# Side-chain preferences of a minibinder against a DUF559 domain-containing protein

The target is a DUF559 domain-containing protein from Pseudomonadota, and the sequence used here may represent a single domain of it. The binding site combines an exposed helical face with neighbouring loops, including the segment near the C-terminus. The binder is a 66-residue minibinder that meets this surface with two helices.

Target sequence: MGEVIVCELAMFSMGPKMDRQHFIRHLRSEMTEAERRLWYHLRDRRLHGFKFRRQEPIQRFVVDFLCVERRVIVELDGGQHNQAVDAERTAILEAAGYFVLRFWNDEVLHQTDIVLMRILSTLRAQPDFPL

Starting binder sequence: QLTEEEKRKRKRLKKLIKRFNEVAPKSAAVVKEVAARGGATKKEANELRSMKKEFAQLREEILQLQ

Computed backbone of the complex, before any changes:
């Protein structure tokens, strides 16, 4: 059972829709905080001079973060996850010439330094694409 | 002043990046068509495999020139 289905089943079995809305607001809050936490470290070339953009349209998608110079995409994943949809999204982005990294929101919030090291290591292993 | 070696390197780098940018939309178009249909033909599977290898080779070659 995928993460999307598990989340719907959990909300369905938690009783009235009141519990569902509380659960959804919790997920949105965590995703927003993780996104803010990571952006704080990526903005203004703070990660070793690399330029990042937030909420960048690529193909038919809007990606969480893009390093323009290295064509590296960073995606944050909360609790709602459809493996087939995510696999298709990743395949299209990779086919368009991007390298895709994914992190759980929990990783960003509780292991921020490790996430930044993995991003930096990836950036250094990718070629520079001059603007 | 650039040396002849530096000029050749810059010319090669431009060619590689140009090729990367040419392959990307072709690759994306094939993946989109496969996704919309729900499966790849044998020809499409071979094309995707070939383009994925070409991306990897281009990335490596560009990186080594930089």

In the starting complex, the binder's first helix lies against the target helix carrying E88, A91, I92, A95 and A96, and also reaches target Q59, R71, G97 and F129. The second helix runs from target A95 and G97 to P127, and the binder's last residue meets target D128.

All structures and changes in binding described here come from computational prediction, and none has been measured experimentally. Each trial makes a change to the template, meaning the best design so far, and is judged against it.

## 1. I62M

I62M, near the end of the binder's second helix, sharply decreases predicted affinity. The isoleucine rests against target P127, whereas the methionine variant cannot be placed reliably on the target. Methionine is also hydrophobic, though longer and more flexible, and without a dependable structure the contacts cannot explain the loss. The starting design remains the template.

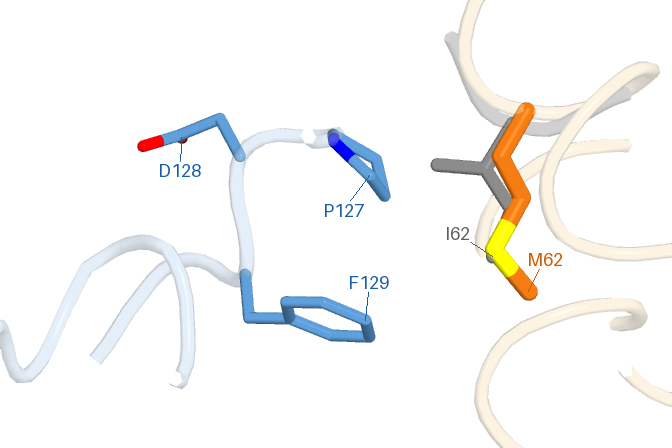
I62M overlaid on the template's pose, with the old side chain in gray, the new one in orange and target P127, D128 and F129 in blue. In every panel, a dashed line is a polar contact in that particular model; the text goes by what most predictions agree on, which may be fewer bonds.

## 2. K32L

Predicted affinity increases with K32L in the first helix. The lysine forms a hydrogen bond to target Q59 and lies against target I92; leucine gives up the bond and keeps the nonpolar contact. A compact aliphatic side chain plausibly suits I92 better than a flexible, charged one, which is costly to immobilise and remove from water. K32L is carried forward.

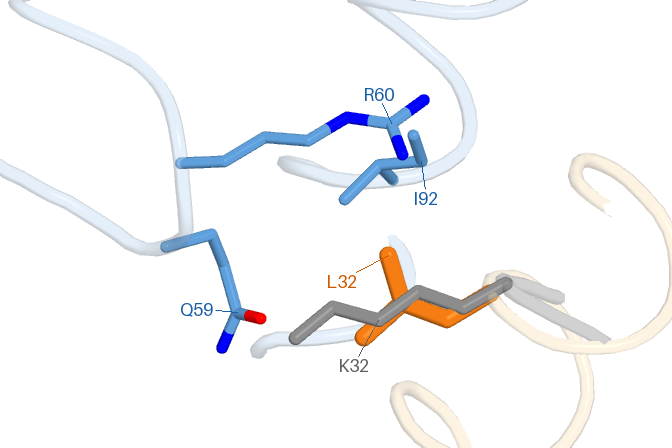
K32L shown with target Q59, R60 and I92.

## 3. F20I

F20I, in the first helix, causes a large decrease in predicted affinity. The phenylalanine contacts target G97 and F129, but no trustworthy binding arrangement emerges with isoleucine. A flat ring can cover the exposed backbone of a glycine while meeting another aromatic group, and the shorter, β-branched isoleucine probably cannot do both. The template keeps F20.

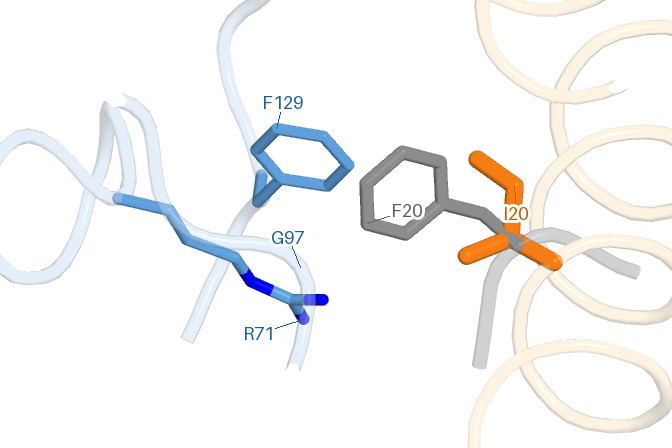
F20I overlaid on the template's pose, beside target R71, G97 and F129.

## 4. A24K

With A24K in the first helix, predicted affinity decreases. The alanine sits against target A96, while the lysine finds no consistent partner. Binder S27 also loses its hydrogen bond and side-chain contact with target A95, and binder A28 separates from target A96.

New contacts from binder F20, V31 and V34 to target R71, Q59 and E88, respectively, do not compensate. The pattern suggests that a long side chain shifts the binder where the helices approach closely. A24 is retained.

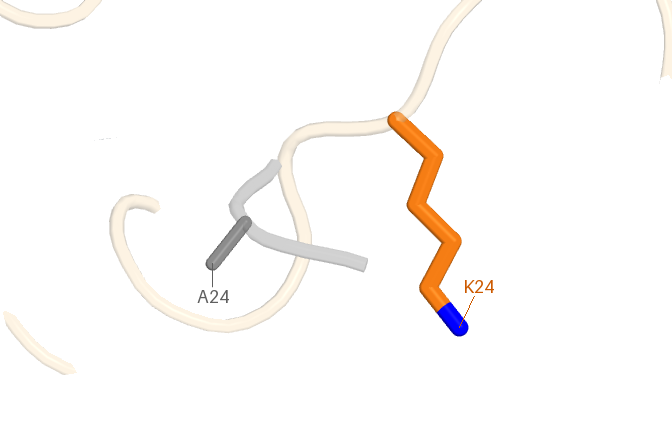
A24K, with the previous binder overlaid on the new pose and no target residue close enough to be drawn.

## 5. F55L

F55L, in the second helix, leaves predicted affinity essentially unchanged. The phenylalanine lies over target A95 and G97, whereas leucine only grazes A95. The ring at this position therefore seems to contribute little, even though it lies in the interface. The template keeps F55.

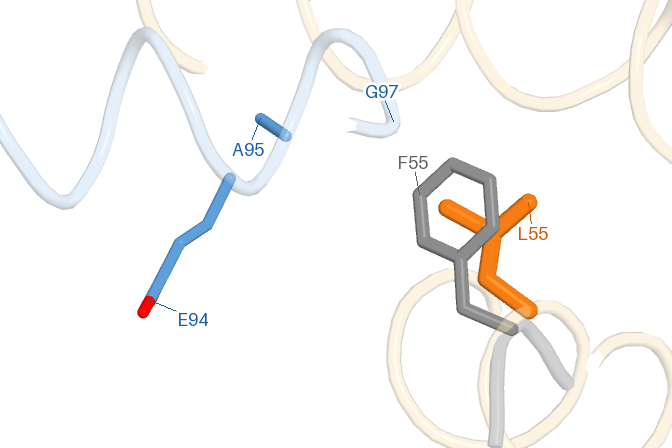
F55L shown with target E94, A95 and G97.

## 6. I62M

I62M, now made on the template containing L32, increases predicted affinity. Methionine preserves the isoleucine's contact with target P127 and extends to F129. Nearby, binder L63 gains contact with target Q126, and binder Q66 with target P127. The flexible, unbranched chain appears to let this end of the second helix settle against the target's C-terminal loop.

This variant differs from that of trial 1 only by K32L, so the effect of methionine depends on the rest of the binder, in a way the contacts do not explain. The template becomes K32L+I62M.

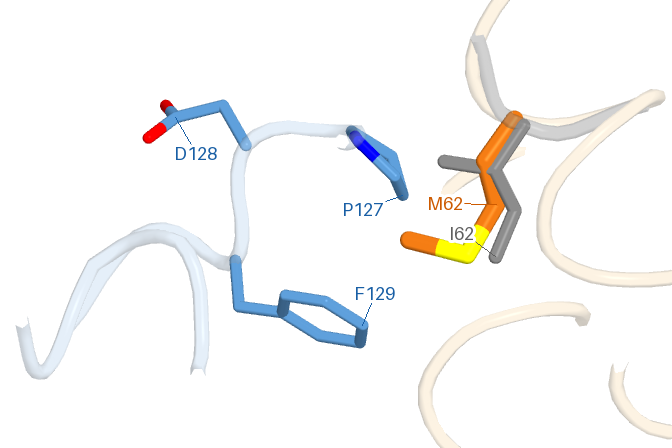
I62M shown with target P127, D128 and F129.

## 7. Q66W

Predicted affinity decreases steeply with Q66W at the binder's C-terminus. The glutamine touches target P127 and D128 and forms a hydrogen bond to the D128 backbone. The tryptophan variant has no reliably modelled complex, so its contacts are unknown, but a bulky indole may be a poor substitute for a slender amide beside this loop. Q66 stays.

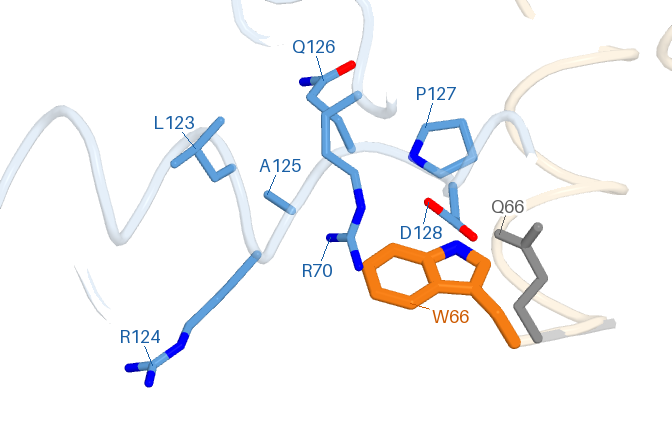
Q66W overlaid on the template's pose, with target R70 and the stretch from L123 to D128.

## 8. L32F

L32F, in the first helix, decreases predicted affinity. Leucine contacts target I92, while phenylalanine leaves it and lies against R60 in a target loop. Hydrophobicity alone thus seems insufficient here: of lysine, leucine and phenylalanine, the favoured residue is the one that is both nonpolar and in contact with I92. The template retains L32.

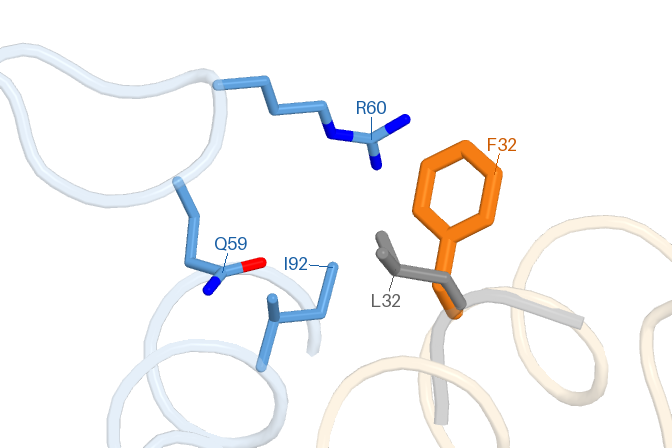
L32F shown with target Q59, R60 and I92.

## 9. M62F

A large decrease in predicted affinity follows M62F in the second helix. Methionine spans target P127 and F129, whereas the position of the phenylalanine variant on the target is uncertain. Although an aromatic ring can pair well with proline or phenylalanine, it may be too wide and rigid to follow the methionine's path. M62 is kept.

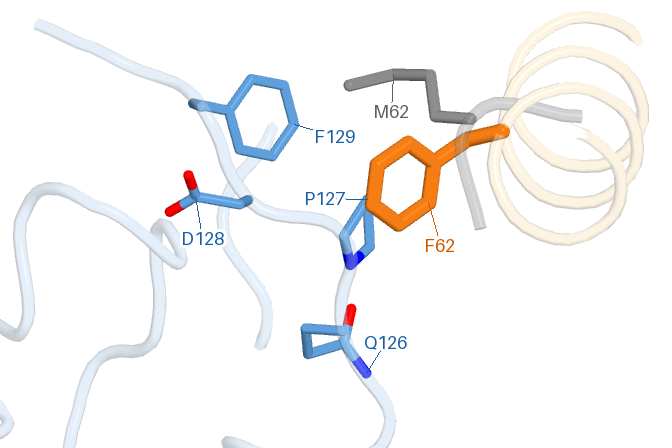
M62F overlaid on the template's pose, beside target Q126, P127, D128 and F129.

## 10. S27M

S27M, in the first helix, strongly decreases predicted affinity. Serine touches target A95 and forms a hydrogen bond to its backbone; methionine keeps the contact but lacks the hydroxyl for that bond. Binder A28 also shifts from target A96 to A95. The lost bond and the added bulk probably both disturb the close fit between the helices, though this change cannot separate their effects. S27 remains in the template.

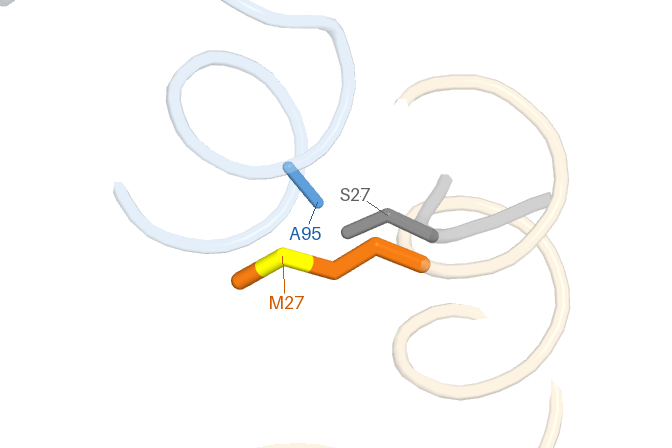
S27M shown with target A95.

## 11. V31A

With V31A in the first helix, predicted affinity increases. Valine contacts target A91, I92 and A95, whereas alanine touches only I92, and binder A24 also loses its contact with target A96.

The contacts alone do not account for the gain. Alanine favours helix formation more than β-branched valine does, and its small size may relieve crowding against the target helix. The template becomes V31A+K32L+I62M.

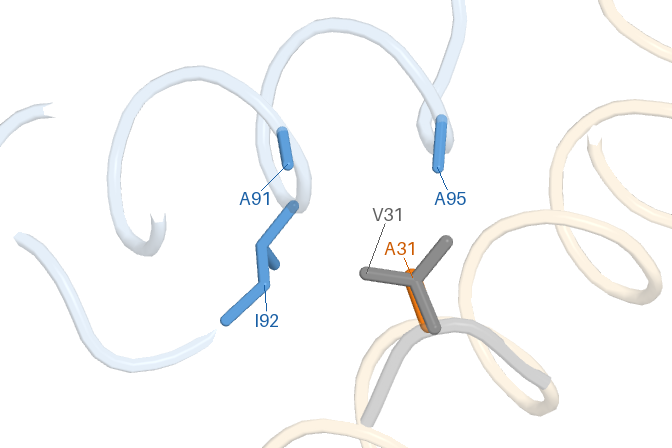
V31A shown with target A91, I92 and A95.

## 12. L63F

Predicted affinity holds about steady with L63F in the second helix. Leucine and phenylalanine both lie against target A125, Q126 and P127. There appears to be room for the ring, but it reaches no new partner. The template keeps L63.

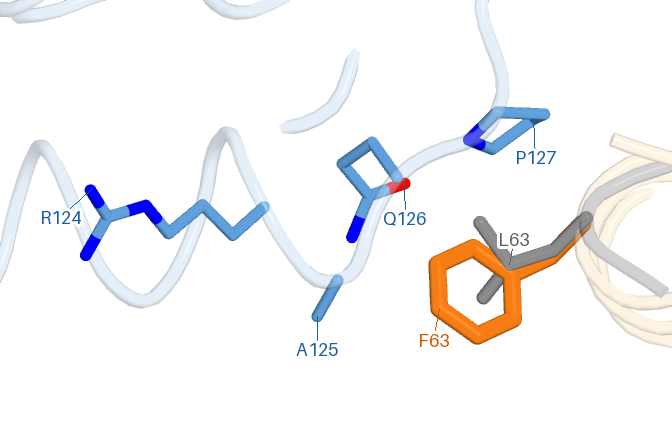
L63F shown with target R124, A125, Q126 and P127.

## 13. N21P

N21P, within the first helix, greatly decreases predicted affinity. The asparagine forms a hydrogen bond to R71 on a target strand, and the proline variant yields no dependable bound structure. Proline cannot reproduce that bond and also lacks the backbone amide hydrogen needed within a helix, so the loss may reflect helix distortion as well as the missing contact. N21 is retained.

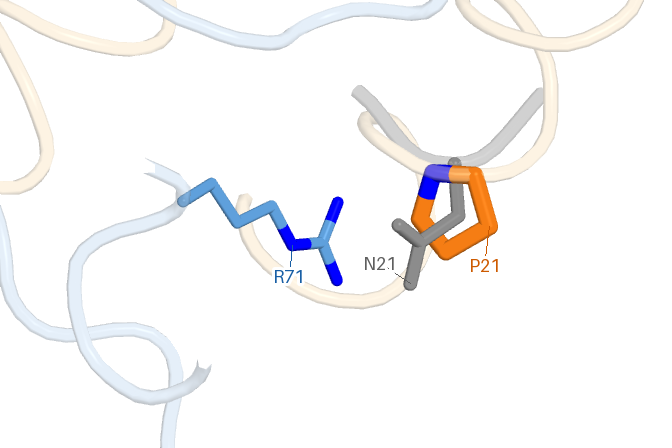
N21P overlaid on the template's pose, beside target R71.

## 14. L63R

L63R, in the second helix, makes no appreciable difference to predicted affinity. Of the leucine's contacts with target A125, Q126 and P127, arginine keeps only that with A125, and binder R59 loses its hydrogen bond to target Q126. Together with L63F, this suggests a tolerant position, perhaps open enough to solvent to accept a charge. The template is unchanged.

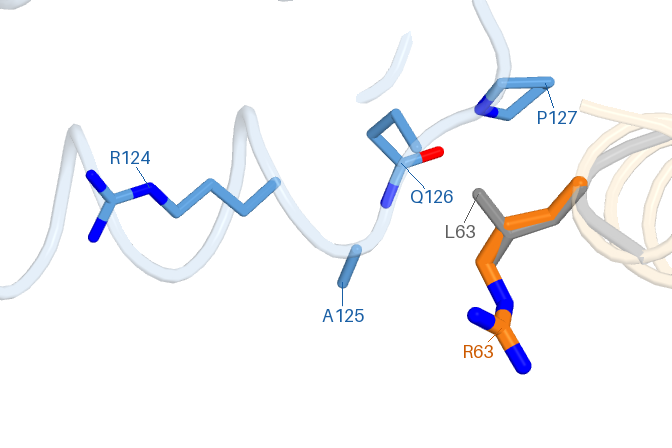
L63R shown with target R124, A125, Q126 and P127.

## 15. M62F

M62F, this time on the template containing A31, sharply decreases predicted affinity. Where methionine contacts target P127 and F129, phenylalanine lies against A125, Q126 and P127. Binder L58 gains contacts with target P127 and F129, while binder R59 loses its contact with P127 and its hydrogen bonds to target Q126 and the G97 backbone.

The ring appears to reseat the second helix, adding nonpolar contacts at the expense of the R59 network. This may also bear on trial 9, where no reliable structure is available. M62 stays.

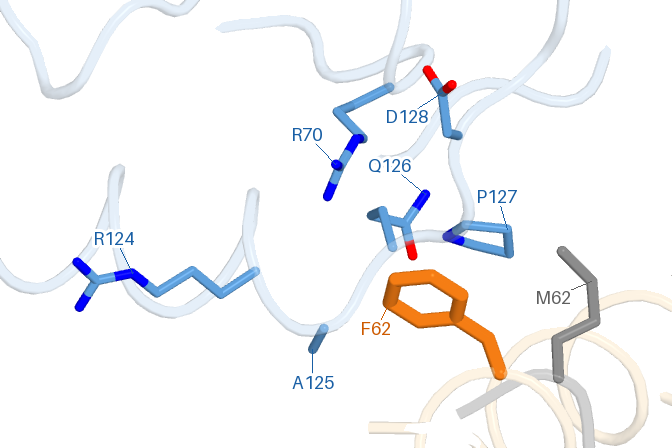
M62F, with the previous binder overlaid on the new pose, beside target R70 and the stretch from R124 to D128.

## 16. F20W

Predicted affinity is about the same after F20W in the first helix. Tryptophan keeps the phenylalanine's contacts with target G97 and F129, and binder L13, I17 and A24 gain contacts with target P130, F129 and A96, respectively. Meanwhile, binder F55 parts from target A95, binder L63 parts from target A125, and binder R59 loses its hydrogen bond to the target G97 backbone.

These gains and losses may offset one another. Set beside F20I, the result suggests that the position needs an aromatic face but allows some variation in size. The template keeps F20.

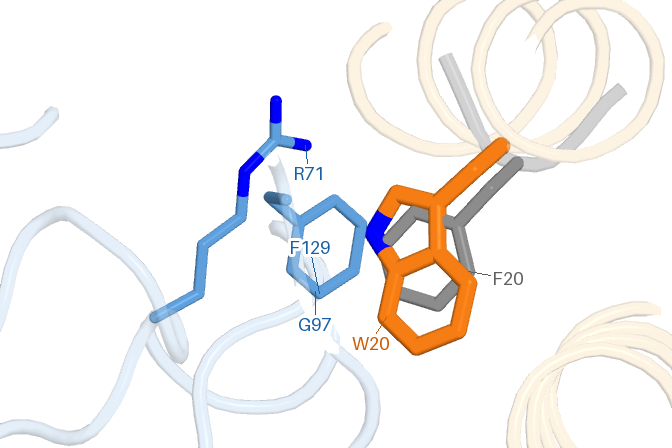
F20W shown with target R71, G97 and F129.

## 17. I17M

I17M, in the first helix, leaves predicted affinity roughly level. Isoleucine only brushes target P130, while methionine makes fuller contact with F129 and P130; elsewhere, binder R59 loses its hydrogen bond to target Q126. The added contact so near the target's terminus may be worth little, or may be balanced by the lost bond. I17 is retained.

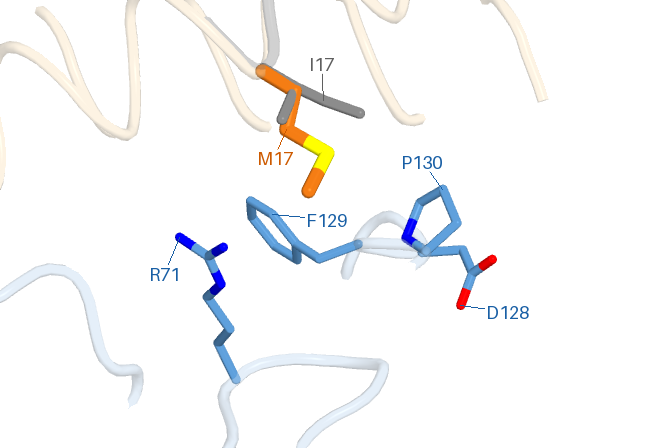
I17M shown with target R71, D128, F129 and P130.

## The final design

The best design overall is V31A+K32L+I62M. Its predicted affinity is far higher than that of the starting binder, and its interface is modelled with confidence.

Final binder sequence: QLTEEEKRKRKRLKKLIKRFNEVAPKSAAVALEVAARGGATKKEANELRSMKKEFAQLREEMLQLQ

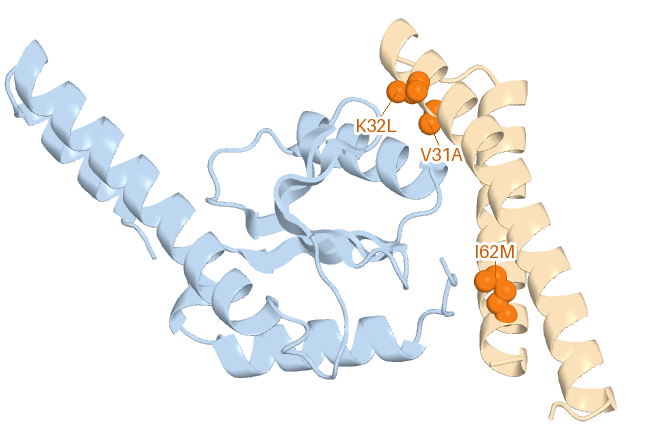
The whole final complex, with the target in pale blue, the binder in pale orange and the side chains of V31A+K32L+I62M as orange spheres.

## What this target wants from a binder

Along the target helix, the predictions favour small side chains and compact nonpolar contacts. Binder S27 and the backbone of A28 form hydrogen bonds with target A95, binder A31 and L32 share target I92, and binder A35 meets target E88. Alanine is preferred to lysine at binder position 24 and to valine at 31, and leucine to either lysine or phenylalanine at 32.

Against the target's loops, the predictions favour an aromatic residue at binder position 20, covering target G97 and F129, and a flexible methionine at 62, spanning target P127 and F129. The methionine's benefit is seen only with binder L32 present. Polar side chains complete the interface: binder N21 bonds to target R71, binder R59 to target Q126 and the G97 backbone, and binder Q66 to the target D128 backbone. Binder positions 17, 55 and 63 tolerate the substitutions tried, without predicted gain.

The changes most strongly disfavoured in the binder are isoleucine in place of the ring at 20, proline at 21, methionine in place of the small hydrogen-bonding serine at 27, and bulky aromatics at 62 or 66. Across this site, predicted affinity appears to depend more on the shape and fit of each side chain than on adding contacts.